User: A tyrosine in a target loop lies against my nanobody. The target is the DUF333 domain-containing protein from Myxococcota, possibly just one domain of it.

Target sequence: MIRWNTLSVAVLIVAGSLLACKKSPKGGEARPAVGSCDMRSGAASGGSSICIDFHKEPNAKVREICSPSSGYILSTTPCNRAGSLGGCASENLTNWYYPSTRHSKPDDVEKECGSGKDLVRP

Starting nanobody: QVQLQESGGGLVQAGGSLRVSCAASGRTSSIFELAWFRQAPGKEREFLAAMFANGRTDYGDSVRGRFTISRDYAKNSVDLQLDGLRPEDTAVYYCAAQGFDDDFDDLGTADYWGQGTQVTVSS

Here is the predicted structure of the unmutated complex.
Amino acid sequence: MIRWNTLSVAVLIVAGSLLACKKSPKGGEARPAVGSCDMRSGAASGGSSICIDFHKEPNAKVREICSPSSGYILSTTPCNRAGSLGGCASENLTNWYYPSTRHSKPDDVEKECGSGKDLVRP
Amino acid sequence: QVQLQESGGGLVQAGGSLRVSCAASGRTSSIFELAWFRQAPGKEREFLAAMFANGRTDYGDSVRGRFTISRDYAKNSVDLQLDGLRPEDTAVYYCAAQGFDDDFDDLGTADYWGQGTQVTVSS
Repeated sequence: MIRWNTLSVAVLIVAGSLLACKKSPKGGEARPAVGSCDMRSGAASGGSSICIDFHKEPNAKVREICSPSSGYILSTTPCNRAGSLGGCASENLTNWYYPSTRHSKPDDVEKECGSGKDLVRP
Repeated sequence: QVQLQESGGGLVQAGGSLRVSCAASGRTSSIFELAWFRQAPGKEREFLAAMFANGRTDYGDSVRGRFTISRDYAKNSVDLQLDGLRPEDTAVYYCAAQGFDDDFDDLGTADYWGQGTQVTVSS
């Protein structure tokens, strides 16, 4: 490589390897959702900031719980994932986590999912 | 799929304090509400307090200002602090949770109950 007459460039071979060690994004692709419950507008200090994607049609009870009287927003569209730290997916739901006192970085969401849920990228 | 275990009950003098705890295990990320109830012999079950997944809380009128619900992230539990206890607070205290579930073709909910913990307040 010529134009690099910047020497000491033995470091570049190592640097290339170090660049190849760049951490891959953790988690899988988000699943399609048939609706959502956004619980963020009612979040209290010290609680989680959460929006829930539904992977199955919600029944009447779920619709009652996810209502403006509870301070939640029911939608026929997925959660807005802008600013999400990540999600924990199960067969029927994906919990999307947003910055809060409990979750400040993506690793906190990975811990939240544990071994029982699939980590998904926003 | 969710198991609830209460602890911290016991005997306490009137005017005293007690903390009861509810530990949840299993598919706990599906829980959207965890609540405390109590039932004294011959009486109907009474709602005391609830903690929602987003941290919002709610209280029954009879205990507002005396009981405090809180989350202990270190123990992964939802606790109820019982202050200013009176003999009429004597009861079995139950933890309950409501979570999303798919028992049908639709997304629904399921209720889970603990076994209860006895609180006895002596005069």

How do they fit together?

Reply: That tyrosine, Tyr72, meets the binder's CDR2 loop. CDR1 touches target Ile65 and Asn95, while CDR3 covers a greasy patch of target Ile52, Phe54, Val62 and Leu93. Numbering is sequential along each chain, not an antibody scheme. All structures and binding effects here are computed estimates that experiments would need to confirm.

User: Can the Phe32Leu/Ala53Trp/Asp105Glu/Asp106His variant out-bind the starting sequence?

Reply: No, it is predicted to fall short. Binder Phe32 originally rests on target Ile65, and the other mutated positions only graze the target. The variant has no reliable modelled placement, so the cause stays unclear.

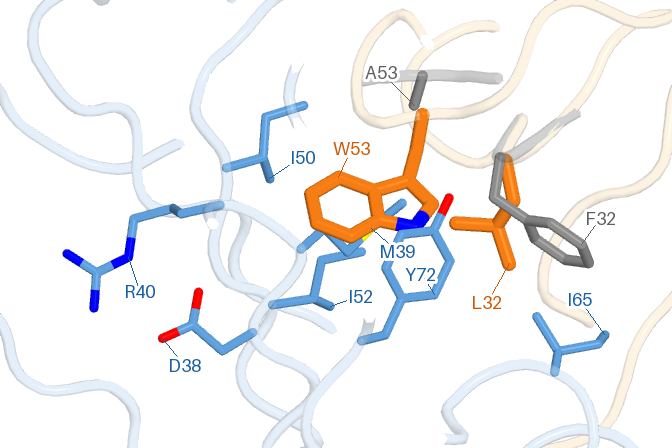
Ala53Trp and Phe32Leu overlaid on the parent's pose near target Met39, Ile65 and Tyr72, with old side chains gray, new ones orange and target residues blue. Here and below, any dashes link polar atoms that lie close in one sampled model; a bond that most other predictions lack is treated as absent in the text.

User: Before I order Asp102Glu/Asp106Glu/Gly108Thr/Thr109Ala, does it hurt binding?

Reply: No, it looks essentially neutral in the predictions. In CDR3, Glu102 keeps target Asn92 and adds a hydrogen bond to Ser90 and a salt bridge to Lys117. Glu106 and Thr108 engage target Asn59, and Ala109 stays on Lys61. The added contacts bring no clear benefit, so the parent sequence stays.

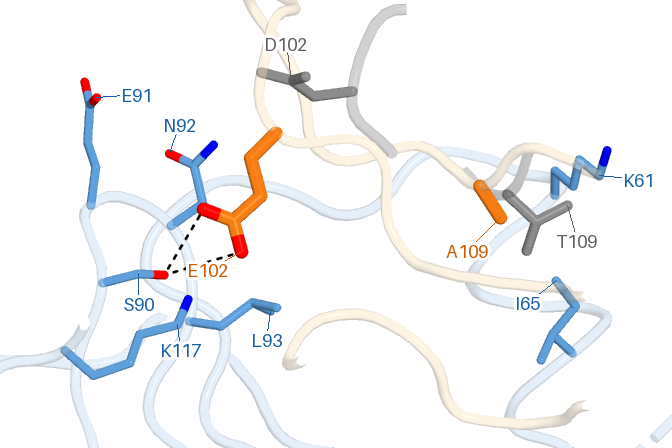
Asp102Glu and Thr109Ala near target Lys61, Ser90, Asn92 and Lys117, with the old binder overlaid on the new pose.

User: What does Asn54Pro/Asp102Glu do to affinity?

Reply: It reduces predicted affinity, and the pose becomes uncertain. In the parent, binder Asn54 touches target Tyr72 and bonds backbone to backbone with Ala44. Proline lacks a backbone NH and may distort CDR2, though it isn't tested alone.

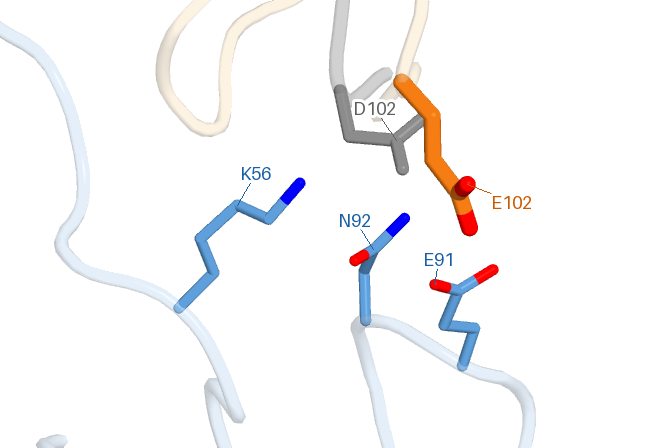
Asp102Glu overlaid on the parent's pose near target Lys56, Glu91 and Asn92.

User: Would Phe104Gly be a step backward?

Reply: No, it is a predicted step forward and becomes the parent sequence. The CDR3 phenylalanine only brushes target Lys56, whereas glycine makes a backbone hydrogen bond to it. The binder shifts: its Arg56 bonds to target Ser70's backbone, while its Leu107 leaves target Val62 and Leu93. Glycine's flexibility probably helps the loop settle.

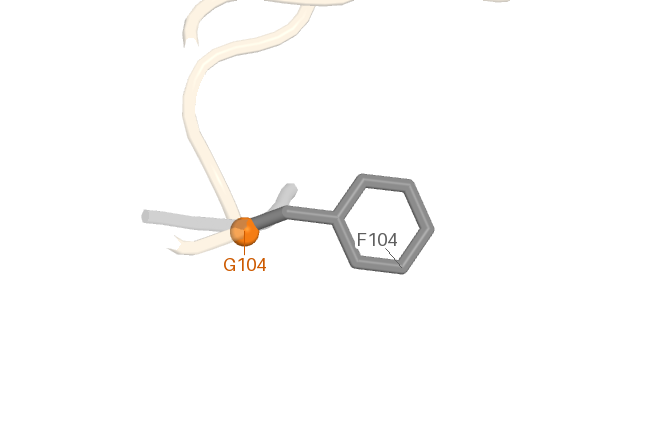
Phe104Gly, with no target residue close enough to be drawn.

User: How does Phe100Val/Asp105Asn affect binding strength?

Reply: Computed binding strength decreases. Binder Phe100 covers target Phe54, Val62 and Leu93, but valine reaches only Val62. Asn105 loses a faint touch on target Lys56, and the Gly104 bond goes as the pose moves. Valine may be too short for this patch, although either mutation could be responsible.

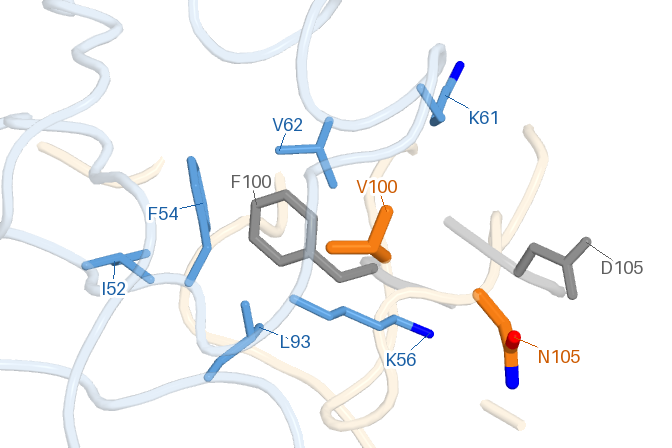
Phe100Val and Asp105Asn near target Phe54, Lys56, Val62 and Leu93.

User: Weaker or stronger: the binder with Arg56Val?

Reply: Weaker, in the model. This CDR2 arginine hydrogen-bonds to target Ser70's backbone, while valine merely skims target Gly42 to Ala44. The binder moves, and its Asn54 loses a bond to target Met39. The position seems to need a long, polar side chain.

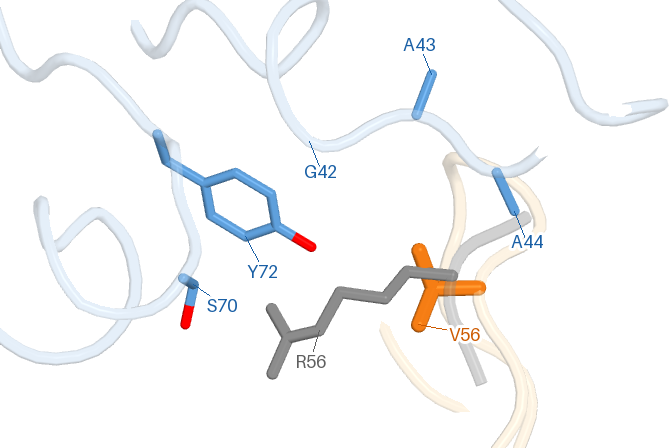
Arg56Val near target Gly42, Ala43, Ala44 and Ser70.

User: Can Phe100Leu/Thr109Val out-bind the parent sequence?

Reply: Yes, it is predicted to, and both mutations carry forward. Leu100 holds target Val62 and Leu93 and trades Phe54 for Ile52. Val109 keeps threonine's contact with target Lys61 and adds Val62 and Ile65, plausibly because a methyl suits this greasy helix face better than a hydroxyl. In the shifted pose, binder Phe32 gains target Met39 and a backbone bond to Tyr72. Neither mutation can take sole credit.

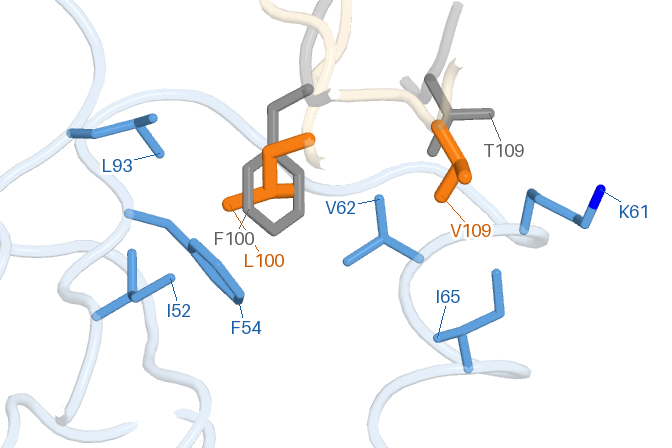
Phe100Leu and Thr109Val near target Ile52, Lys61, Val62, Ile65 and Leu93.

User: Before I order Gly108Glu, does it hurt binding?

Reply: Yes, predicted binding suffers. Both residues make only glancing contact with target Asn59 and Val62, which explains little. However, the pose changes and binder Asp102 and Gly104 lose their backbone bonds to target Lys56, suggesting that glutamate unsettles CDR3.

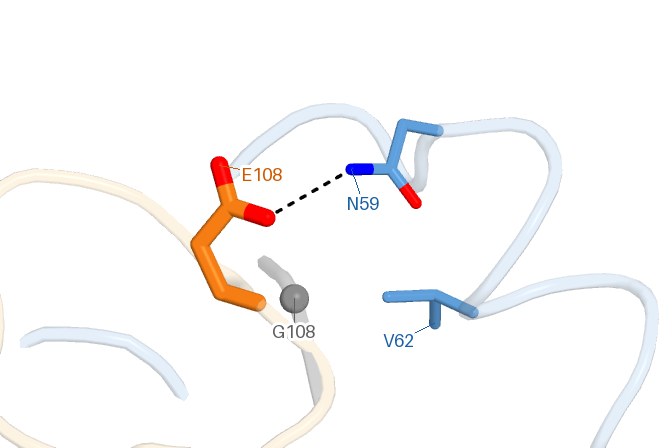
Gly108Glu near target Asn59 and Val62, with the old binder overlaid on the new pose.

User: What does Asn54Val do to affinity?

Reply: It sharply reduces computed affinity. Binder Asn54 now hydrogen-bonds to the backbone of target Ser41 and Gly71 and leans on Tyr72. Valine's side chain cannot hydrogen-bond, and the residue moves to target Met39, Ala43 and Ala44. Binder Phe32 also loses its Tyr72 bond. The exposed target backbone here apparently wants a polar partner.

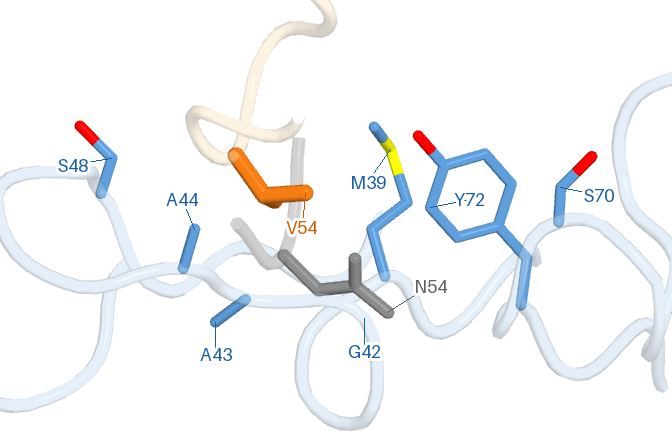
Asn54Val near target Met39, Ala43, Ala44 and Tyr72.

User: Would Ser30Asn/Asp106Glu be a step backward?

Reply: No, the model makes it a step forward, and it becomes the parent sequence. In CDR1, Asn30 hydrogen-bonds to target Asn95, which serine hardly reaches. In CDR3, Glu106 keeps target Asn59 and adds Glu57. Extra reach may help at both positions, though their shares can't be separated.

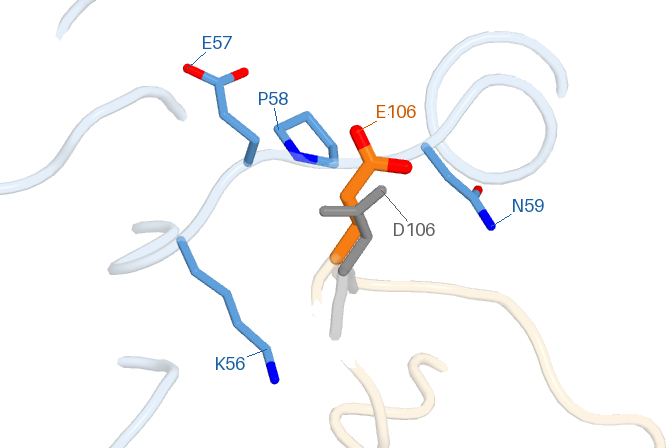
Asp106Glu near target Lys56, Glu57, Pro58 and Asn59.

User: How does Phe32Leu/Arg56Val affect binding strength?

Reply: Predicted binding strength drops steeply. Binder Leu32 keeps target Ile65 and Tyr72 but loses the ring's contacts with Cys37 and Met39. Val56 gives up arginine's bond to target Ser69's backbone. Arg56Val is already unfavorable alone, and the smaller residue at 32 may add to the loss.

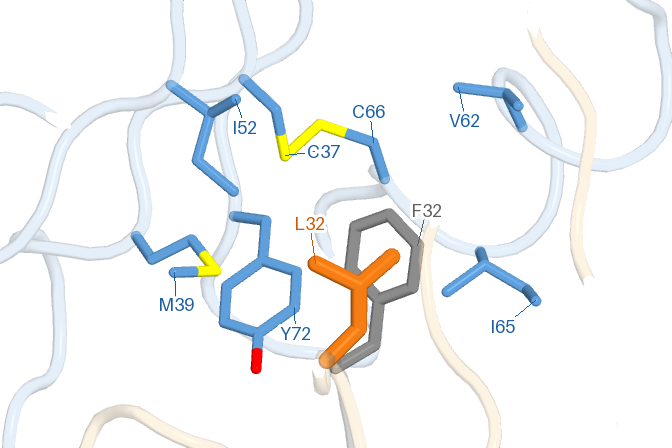
Phe32Leu near target Cys37, Met39, Ile65 and Tyr72.

User: Weaker or stronger: Ser29Arg/Glu33Val/Asn54Ser/Asp103Lys?

Reply: Stronger, as modelled, so all four carry forward. Binder Arg29 trades serine's hydrogen bond to target Tyr97 for contact with Ile50 and a salt bridge to Glu112, despite the like charge of target Arg102 nearby. Ser54 stays polar, bonding to target Ser70's backbone and lying against Gly71 and Tyr72. Val33 and Lys103 scarcely meet the target. The salt bridge is a plausible contributor, but it isn't isolated.

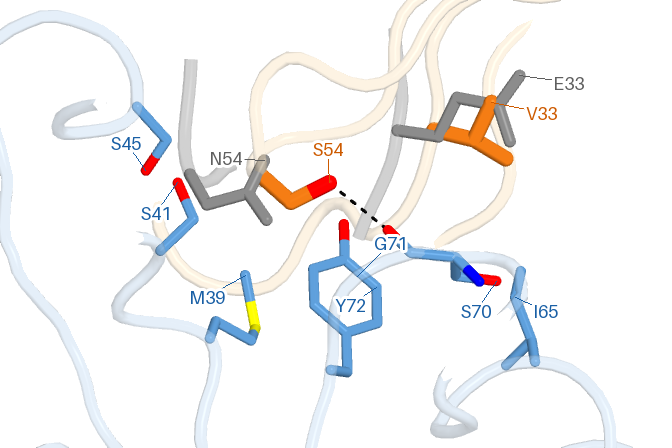
Asn54Ser and Glu33Val near target Ile65, Ser70, Gly71 and Tyr72.

User: Can Phe32Leu alone out-bind this parent sequence?

Reply: No, it falls short in the predictions. Leucine again keeps target Ile65 and Tyr72 but misses Met39. With the mutation isolated, the likely reading is that this hydrophobic spot needs the larger ring.

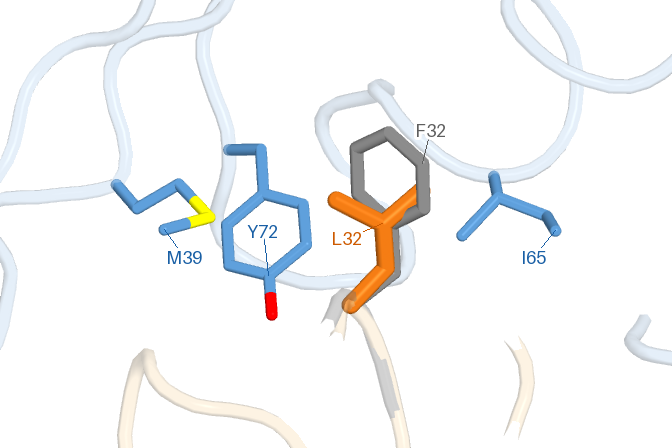
Phe32Leu near target Met39, Ile65 and Tyr72, with the old binder overlaid on the new pose.

User: Before I order Ala53Trp/Ser54His/Lys103Gln/Leu107Arg, does it hurt binding?

Reply: Yes, predicted binding suffers badly, and no dependable pose emerges. Binder Ala53 and Ser54 sit against target Tyr72, where bulky rings may not fit. Binder Leu107 lies on target Phe54, Pro58 and Leu93, an unpromising place for a charge. These remain guesses, since the mutations come together.

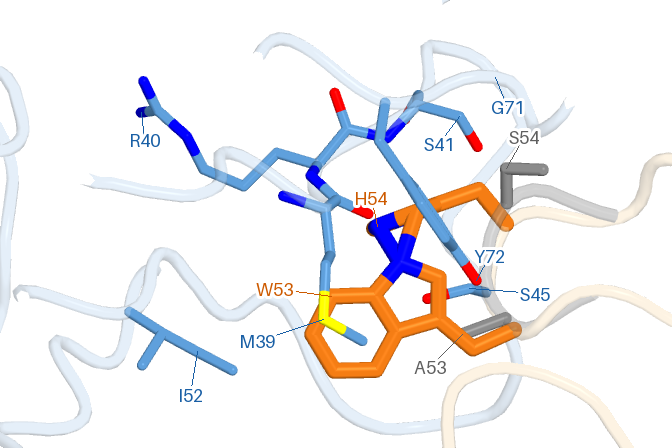
Ser54His and Ala53Trp overlaid on the parent's pose near target Met39, Gly71 and Tyr72.

User: What does Asp101Pro do to affinity?

Reply: It greatly reduces modelled affinity. Binder Asp101 has no lasting target contact, and proline actually gains a backbone bond to target Asn92. But the pose shifts, and neighboring Asp102 loses its backbone bonds to target Lys56 and Asn92. The rigid ring probably reshapes CDR3.

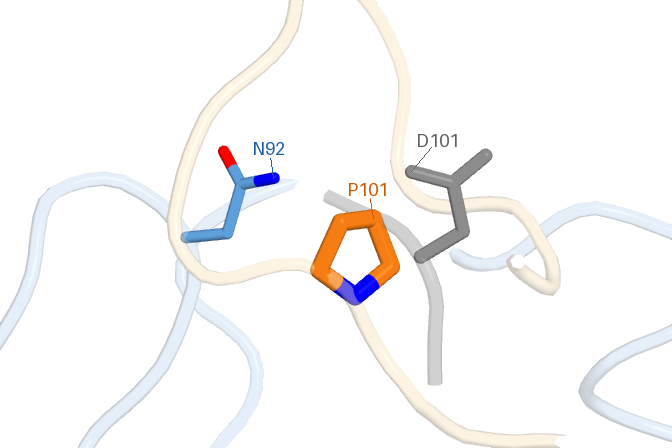
Asp101Pro beside target Asn92.

User: Would Asp101Pro/Gly108Glu be a step backward?

Reply: Yes, expected binding worsens markedly. Pro101 again bonds to target Asn92, and Glu108 still only grazes Asn59 and Val62. Binder Asp102 loses the same backbone bonds, and Leu100 leaves target Ile52. Each mutation is unfavorable alone, and neither rescues the other.

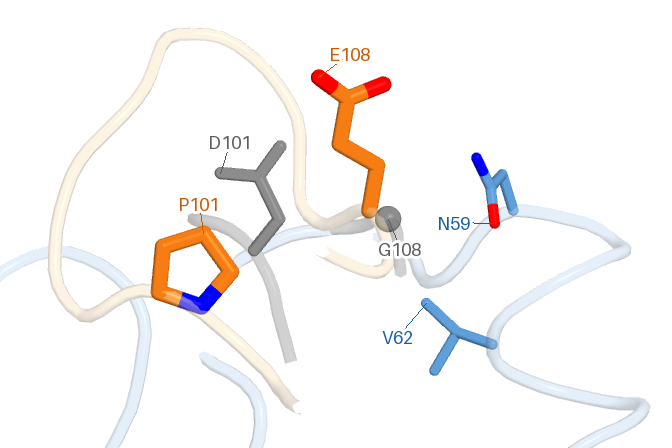
Gly108Glu and Asp101Pro with target Asn59 and Val62.

User: Which design comes out best overall?

Reply: The one carrying Ser29Arg/Ser30Asn/Glu33Val/Asn54Ser/Phe100Leu/Asp103Lys/Phe104Gly/Asp106Glu/Thr109Val. It is predicted to bind far better than the start, with a confidently modelled interface.

Its sequence: QVQLQESGGGLVQAGGSLRVSCAASGRTRNIFVLAWFRQAPGKEREFLAAMFASGRTDYGDSVRGRFTISRDYAKNSVDLQLDGLRPEDTAVYYCAAQGLDDKGDELGVADYWGQGTQVTVSS

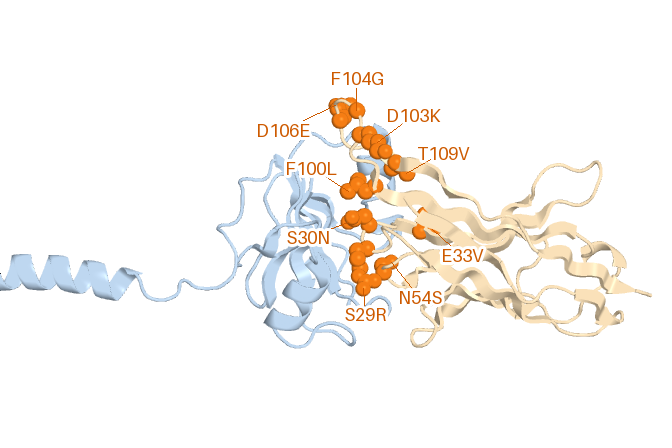
The whole final complex, with the target pale blue, the binder pale orange and side chains that differ from the start as orange spheres.

User: What does this target want from a binder?

Reply: The predictions favor a hydrophobic center with a polar rim. Binder Phe32 spans target Met39, Ile65 and Tyr72, while Leu100, Leu107 and Val109 cover the patch around target Ile52, Phe54, Val62 and Leu93. CDR2 does best with alanine at 53, a small polar residue at 54 and arginine at 56, facing target Ser69 to Tyr72. Binder Arg29 and Asn30 suit target Glu112 and Asn95, though both arrive alongside other mutations. In CDR3, glycine at 104 appears to help the backbone bond to target Lys56.

The predictions disfavor leucine at binder position 32, valine at 54 or 56, proline at 101 and glutamate at 108. On weaker evidence from combined mutations, they also argue against tryptophan at 53, proline or histidine at 54, valine at 100 and arginine at 107.